Q: What is the starting design, and how does it sit?

A: It is a nanobody against a cyclophilin-like domain-containing protein from Erysipelotrichaceae.

Target: MKIKISDTRGNDVTCTLNESEAAHALERMLPLKTSLSDYASNEKGFMPPKKINVFGAPLANGGTEVLAYYRPWNVVMLIYGGYSEYDELYELGMPVAGQGQIRNMKGEVLIEEIY

Starting nanobody: QVQLVETGGGSVQAGDSLTLSCAASERLSSDYMIGWYRQVPGKEREPVAALFGSSSITNYADSVEGRFTISRDNAKNTMYLRMSSLKPEDTAVYYCAAENLGRRRPGSLYWGQGTQVTVSS

The two are predicted to dock like this:
């Protein structure tokens, strides 16, 4: 299953979602209009309208980019500048298109399932 | 090595206000989350409030939203938690924390020593 994150400025990012229940929980909240903000120099994020149950979800294992859920602060993070594995950071999926646009995305975004 | 020192804890009555302070030993970049956790004996530390990035983003636990306000003074390297309408269930040891979100790795999360807040009925 795939999702698209699009801002009002022409930036689009497509992510695949994994098969975890956490990823399915995010999918069930879509379509979602929310605000994408800079949480750090390598991370964009938004707060989902409901907390995500992470039971059975894999920890994000480090790499260049990931769509992940940081449970302590209820934030879905789109990490794009490198990261290491970290406690309580759960993988929901991976960016597969538009990765170079992530750093330029900001403000209101539409998050929607695509086929 | 970042060191964090909490002050401002104490004993108060239900309905009172109290402000906690957290002084950092050095200026923290905008990649840091700076926040408060609390711990009741026998339970794990739980998140209370946090500031992210350049301080325009705040997150609060549901149990404190509307009653607690987190803020910071960058000139003093100090973060504050203003707690109002305190309840007995807010009784806990409050810990300041700082986490470098841009470089998540072992040793990127720093804790203070904690300050006790006790709220009597």
């Amino acid at each position: 299953m795939k999702i698209k994150i699009s801002d009002t400025r022409g930036n689009d990012v497509t992510c695949t979602l994994n098969e975890s229940e956490a990823a399915h929980a995010l999918e069930r909240m879509l379509p979602l209009k929310t605000s994408l903000s800079d949480y750090a120099s390598n991370e964009k994020g938004f707060m989902p309208p409901k907390k995500i149950n992470v039971f059975g979800a894999p920890l994000a294992n480090g790499g260049t980019e990931v769509l992940a859920y940081y449970r302590p602060w209820n934030v879905v993070m789109l990490i794009y500048g490198g990261y290491s594995e970290y406690d309580e950071l759960y993988e929901l999926g991976m960016p597969v298109a538009g990765q170079g646009q992530i750093r330029n995305m900001k403000g209101e975004v539409l998050i929607e399932e695509i086929y | 090595q970042v060191q964090l020192v909490e002050t401002g804890g104490g004993s108060v009555q239900a309905g009172d206000s109290l402000t906690l302070s957290c002084a950092a030993s050095e200026r923290l970049s905008s990649d840091y989350m700076i926040g408060w956790y609390r711990q009741v004996p026998g339970k794990e530390r739980e998140p209370v409030a946090a500031l992210f990035g350049s301080s325009s983003i705040t997150n609060y636990a549901d149990s404190v939203e509307g009653r607690f306000t987190i803020s910071r003074d960058n000139a003093k390297n100090t973060m504050y938690l203003r707690m109002s309408s305190l309840k007995p269930e807010d009784t806990a040891v409050y810990y300041c924390a700082a986490e470098n979100l841009g470089r998540r790795r072992p040793g990127s999360l720093y804790w203070g020593q904690g300050t006790q807040v006790t709220v009597s009925s």

Numbering is sequential along each chain. Every structure, gain, loss and tie here is a computational estimate rather than a measurement.

The binder's M33, Y37, P47, A50 and F52 surround the target's W73. D31 in CDR1 hydrogen-bonds to target S41, and framework D62 pairs with target K51. In CDR3, E99 and R104 meet target Y70 and Y86, with R104 also forming a salt bridge to target E43. Each design is compared with the best so far, the reference.

Q: Say whether D31->N is predicted to raise binding.

A: It isn't; predicted binding falls sharply, and no reliable pose emerges. D31 hydrogen-bonds to both the backbone and side chain of target S41. Asparagine is similar in size but neutral, so the charged carboxylate is probably the better acceptor here.

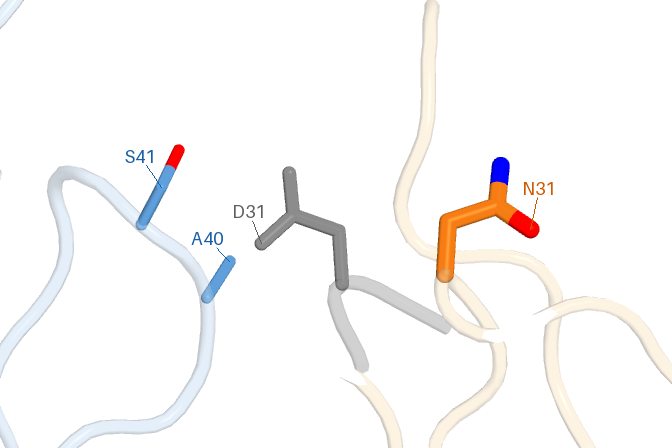
D31->N near target A40 and S41, with the old side chain gray, the new one orange and target residues blue. These views use one predicted model apiece and draw its polar contacts as dashes; a bond that most other predictions lack is treated as absent in the text.

Q: Would ordering G102->L give me a better binder?

A: Yes, a better one by prediction, and it becomes the reference. This CDR3 glycine only grazes target A40 and N42, whereas leucine rests against N42, and the binder's L101 now reaches A40. Some contact with target W73 and Y70 is lost, but a side chain at 102 may seat the loop better.

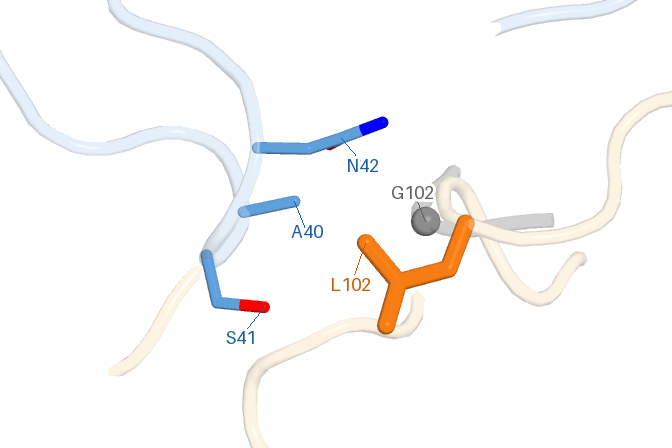
G102->L beside target A40, S41 and N42.

Q: Would a variant with S30->L, A50->M, N59->Y and E99->M be a stronger or weaker candidate?

A: Much weaker, the prediction suggests, with no dependable placement. In the reference, S30 skims the target, A50 and N59 lie against target W73, and E99 hydrogen-bonds to target Y86. Larger residues may crowd the tryptophan, and methionine cannot replace the glutamate's bond, but these effects can't be separated.

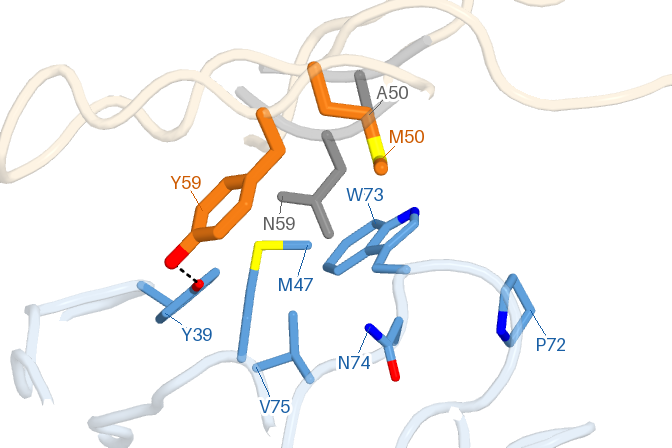
N59->Y and A50->M around target M47, P72 and W73.

Q: Do T58->R, L102->I and S108->H bring about stronger binding than the reference?

A: No; computed binding about matches it, so the reference stays. Isoleucine meets target N42 as leucine does. Position 58 in CDR2 stays clear of the target, and 108 in CDR3 loses only a faint touch on target Y86.

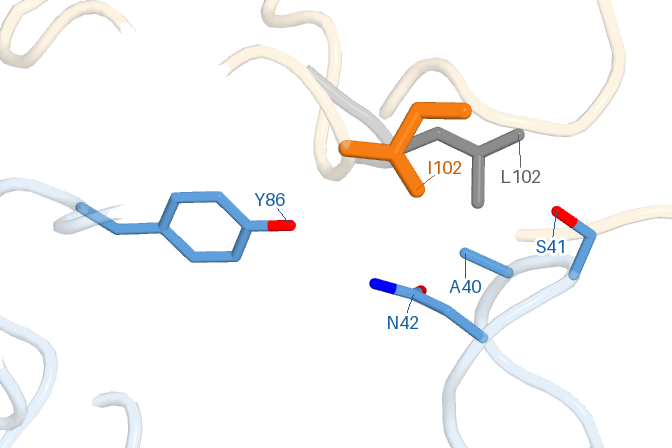
L102->I near target A40, S41 and N42.

Q: If A50->G, N59->D, R104->A and L109->V were made, would you call the result stronger or weaker?

A: Far weaker in the model, which cannot place it with confidence. The replacements remove A50's methyl from target W73, put a charge where N59 bonds to that residue's backbone, and delete R104's salt bridge to target E43. L109 only brushes target Y86. No single cause stands out.

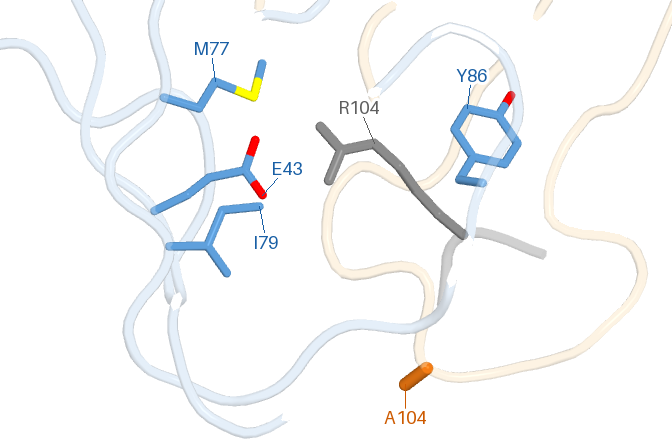
R104->A, laid onto the earlier pose, near target E43, M77 and Y86.

Q: Is binding gained or reduced with D31->E, N59->D and L101->F?

A: Greatly reduced, by prediction, and the pose is uncertain. Glutamate lengthens the side chain bonded to target S41, and phenylalanine adds bulk where L101 meets target A40. Aspartate at 59 also lacks asparagine's donor group, which may be needed at the backbone of target W73.

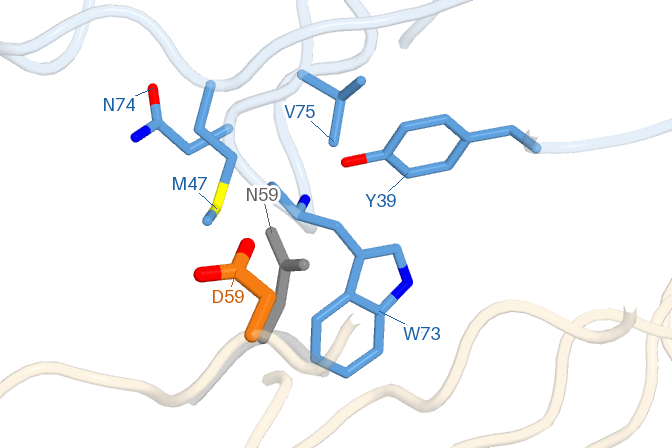
N59->D, laid onto the earlier pose, near target M47, W73 and N74.

Q: Say whether R103->N, P106->R and L109->Y are expected to raise binding.

A: They are, and this design becomes the reference. All lie in CDR3, where the old residues make little or no contact. R106 now forms a salt bridge with target D87, Y109 hydrogen-bonds to target Y70 and leans on target Y86, and N103 grazes target S84. The wider grip plausibly explains the gain.

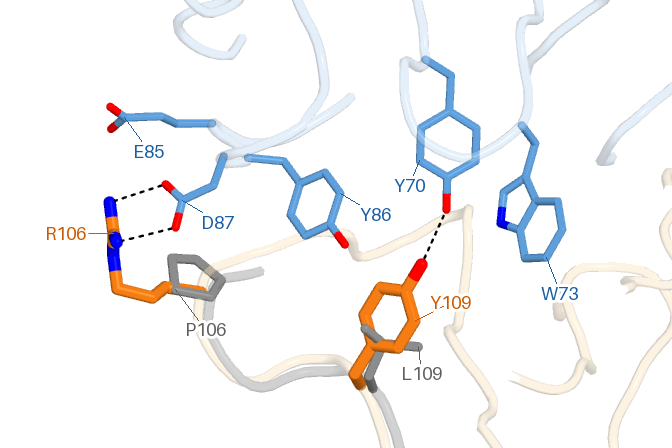
L109->Y and P106->R near target Y70, Y86 and D87.

Q: Would ordering D31->Y, M33->V, A50->V and R104->I give me a better binder?

A: No, a much worse one is predicted, without a trustworthy pose. The design gives up D31's carboxylate at target S41 and R104's salt bridge to target E43, and puts branched residues beside target W73. Losing D31 could suffice, given the asparagine result.

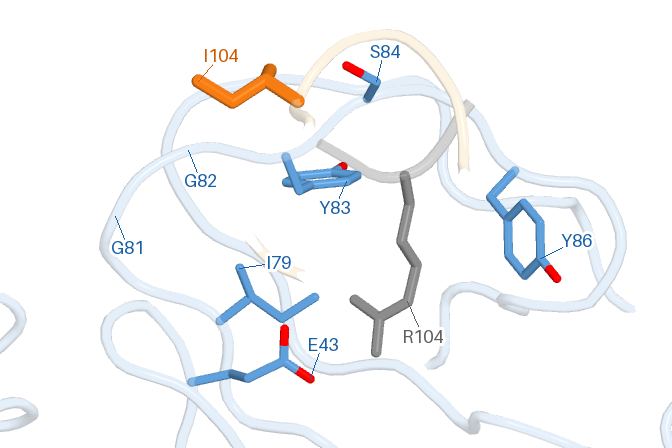
R104->I, laid onto the earlier pose, near target E43, S84 and Y86.

Q: Would M33->L, S54->A and G107->D make a stronger or weaker candidate?

A: Weaker, the model suggests. Position 33 shifts from grazing target W73 to meeting target Y70. In CDR2, position 54 gains contact with target D38, Y39 and A40, and S55 bonds to the D38 backbone. However, the binder's F52 and Y109 lose contacts with Y70. D107 makes no lasting contact, so any effect it has is probably indirect.

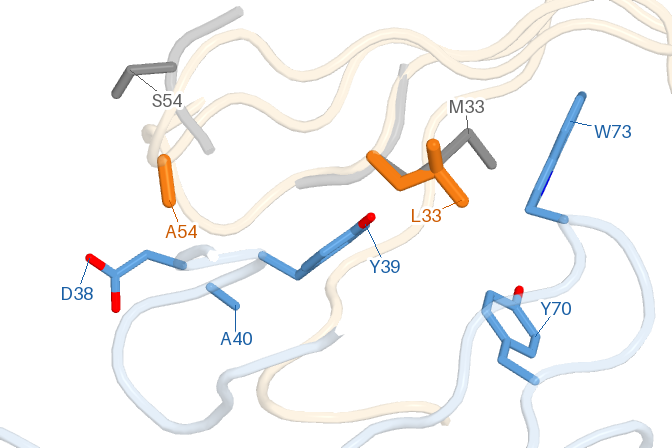
S54->A and M33->L near target D38, Y39 and Y70, with the old binder laid onto the new pose.

Q: Do M33->L, G53->L and S54->A bring about stronger binding than the reference?

A: Yes, stronger binding is predicted, making this the reference. A54 again settles against target D38 and Y39, with S55 bonding to the D38 backbone. L33 only skims target Y70 and W73, and L53 loses glycine's faint contact. Against the previous design, adding L53, keeping G107 or both must make the difference, though the contacts don't show how.

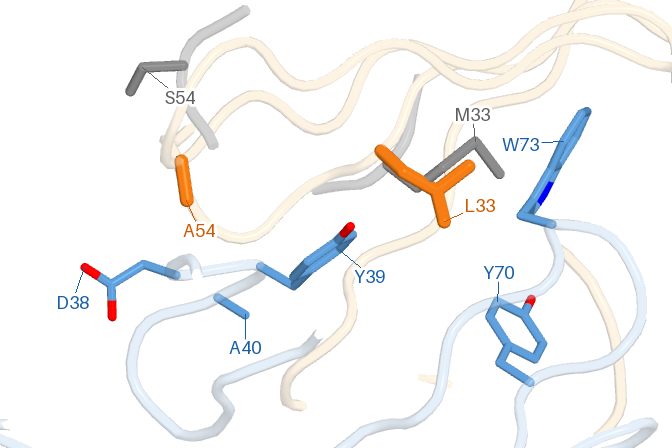
S54->A and M33->L near target D38, Y39, Y70 and W73.

Q: If L102->S, R104->L, R106->N and L109's successor Y109->I were made, would the result be stronger or weaker?

A: Much stronger in the model, and it is the new reference. L104 gives up the salt bridge to target E43 and lies against target Y70 and Y86. N106 trades salt bridges with target E85 and D87 for hydrogen bonds to D87 and contact with Y86. S102 bonds through its backbone to target N42, while I109 makes only light contact. The binder's L33 and Y37 also gain contacts with target W73. Close fit seems to outweigh charge pairing here, though the replacements share the credit.

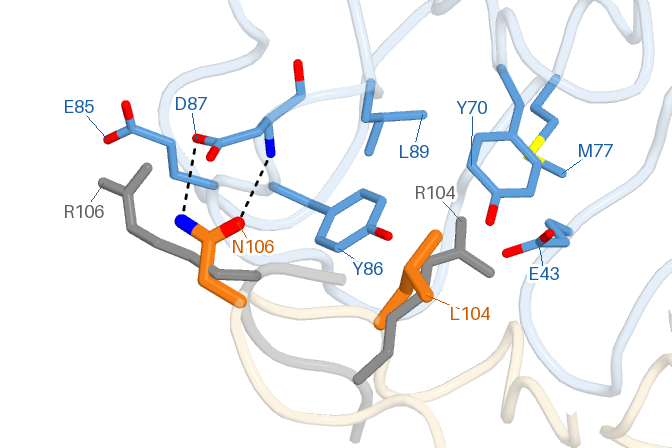
R104->L and R106->N near target E43, Y70, Y86 and D87.

Q: Is binding gained or reduced with L33->A, E99->L and N106->R?

A: Sharply reduced, as computed. A33 no longer reaches target W73, and the binder's Y37 loses its bond there. L99 touches target Y70 and Y86 but cannot keep the hydrogen bond to Y70. R106 drops the bonds to target D87 without regaining a salt bridge. These losses probably add up.

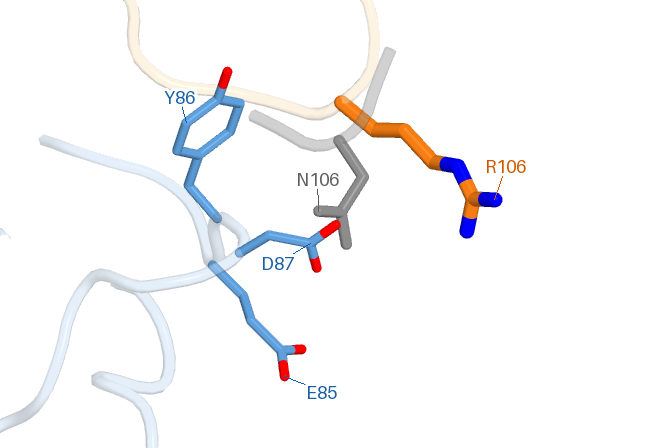
N106->R near target E85, Y86 and D87.

Q: Say whether D31->N, A50->V, F52->L and I57->V are predicted to raise binding.

A: They aren't; predicted binding drops steeply, with no convincing pose. Besides repeating the costly replacement at target S41, the design enlarges A50 beside target W73 and shrinks both F52 and I57 against target Y39. Their separate effects are unknown.

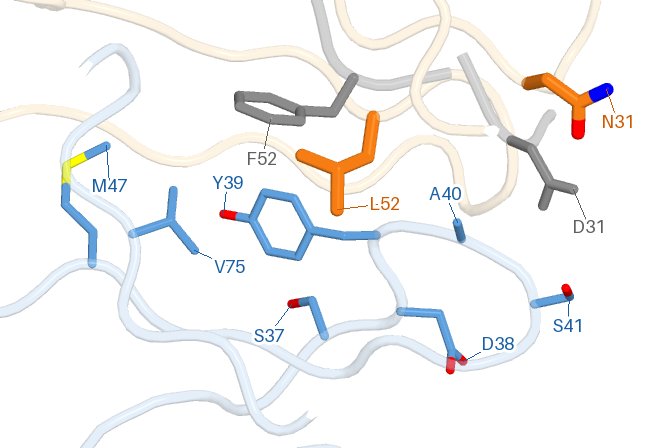
F52->L and D31->N near target Y39, S41 and V75.

Q: Would ordering D31->E, L33->R, A50->V and L101->F give me a better binder?

A: No, a far worse one by prediction. E31 keeps the bonds to target S41, V50 still touches target W73, and F101 spreads to target E43 and Y86. R33 leaves W73 for a salt bridge with E43. Meanwhile, the binder's Y37 and N59 lose contacts with W73, and S102 loses its bond to target N42. The new contacts apparently fail to offset the disturbance.

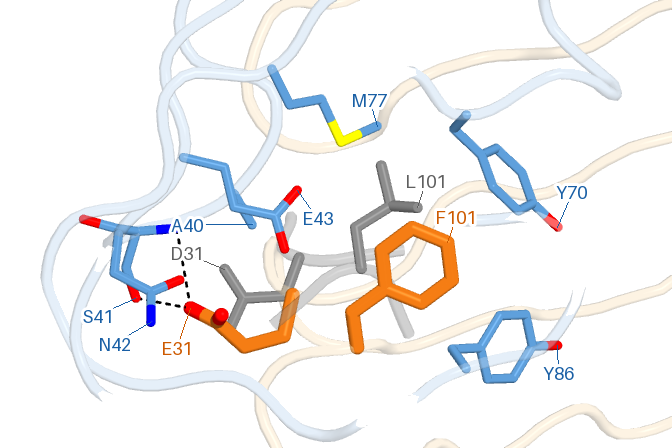
L101->F and D31->E near target S41, E43, Y70 and Y86.

Q: Would F52->Y, N59->V and E99->M make a stronger or weaker candidate?

A: Much weaker, it seems from the model, and its placement is unresolved. Tyrosine adds a hydroxyl where F52 nestles among target Y39, W73 and V75. Valine and methionine remove the polar groups that bond to the target's W73 backbone and Y70. Any of these could be responsible.

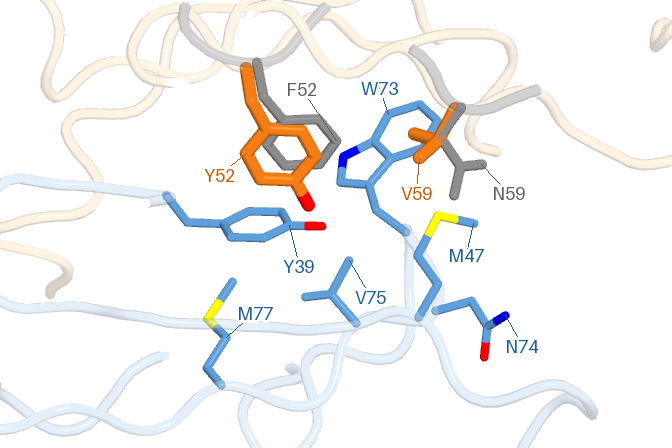
F52->Y and N59->V near target Y39, M47, W73 and V75.

Q: Do D31->G, F52->L and A54->R bring about stronger binding than the reference?

A: No, predicted binding weakens greatly, and no credible pose remains. Glycine removes the side chain bonded to target S41, leucine replaces the ring beside target W73, and arginine may be too large for A54's spot against target D38 and Y39.

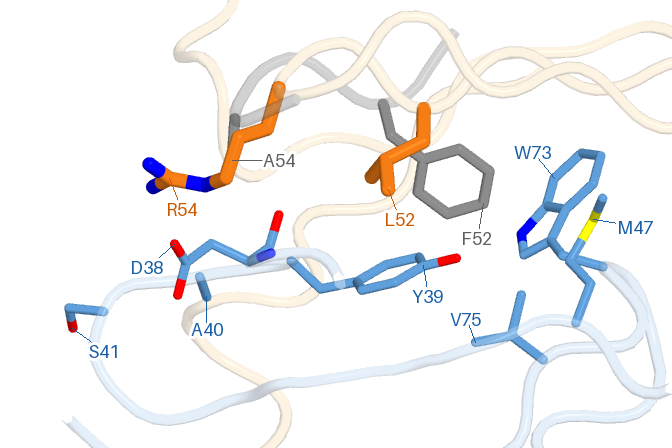
F52->L and A54->R near target D38, Y39 and W73.

Q: Which design is best overall?

A: The one that introduces S102, L104, N106 and I109, which also carries L33, L53, A54 and N103. It has a confidently modelled interface and is predicted to bind far better than the start.

Final nanobody: QVQLVETGGGSVQAGDSLTLSCAASERLSSDYLIGWYRQVPGKEREPVAALFLASSITNYADSVEGRFTISRDNAKNTMYLRMSSLKPEDTAVYYCAAENLSNLRNGSIYWGQGTQVTVSS

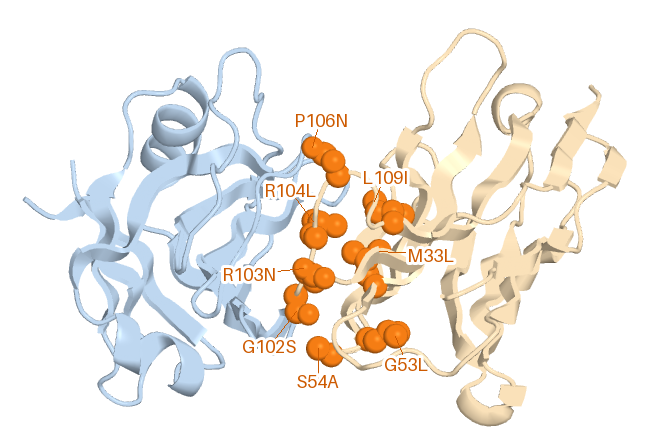
The final complex, with the target pale blue, the binder pale orange and side chains that differ from the start as orange spheres.

Q: What does this target want from a binder?

A: The predictions favor aspartate at 31 for target S41, and a snug enclosure for target W73 made of L33, Y37, P47, a small A50, an aromatic F52 and a hydrogen-bonding N59. A54, S55 and I57 cover target D38 and Y39, while D62 pairs with target K51.

In CDR3, they favor leucines at 101 and 104 against the target's tyrosines, with polar partners at 99 for target Y70 and 106 for target D87. Position 102 does better with leucine than glycine, and the best design has serine there.

They argue against replacing D31, disturbing the W73 enclosure or adding arginines just to make salt bridges. Only D31->N and G102->L appear alone, so the other preferences are inferred from grouped replacements.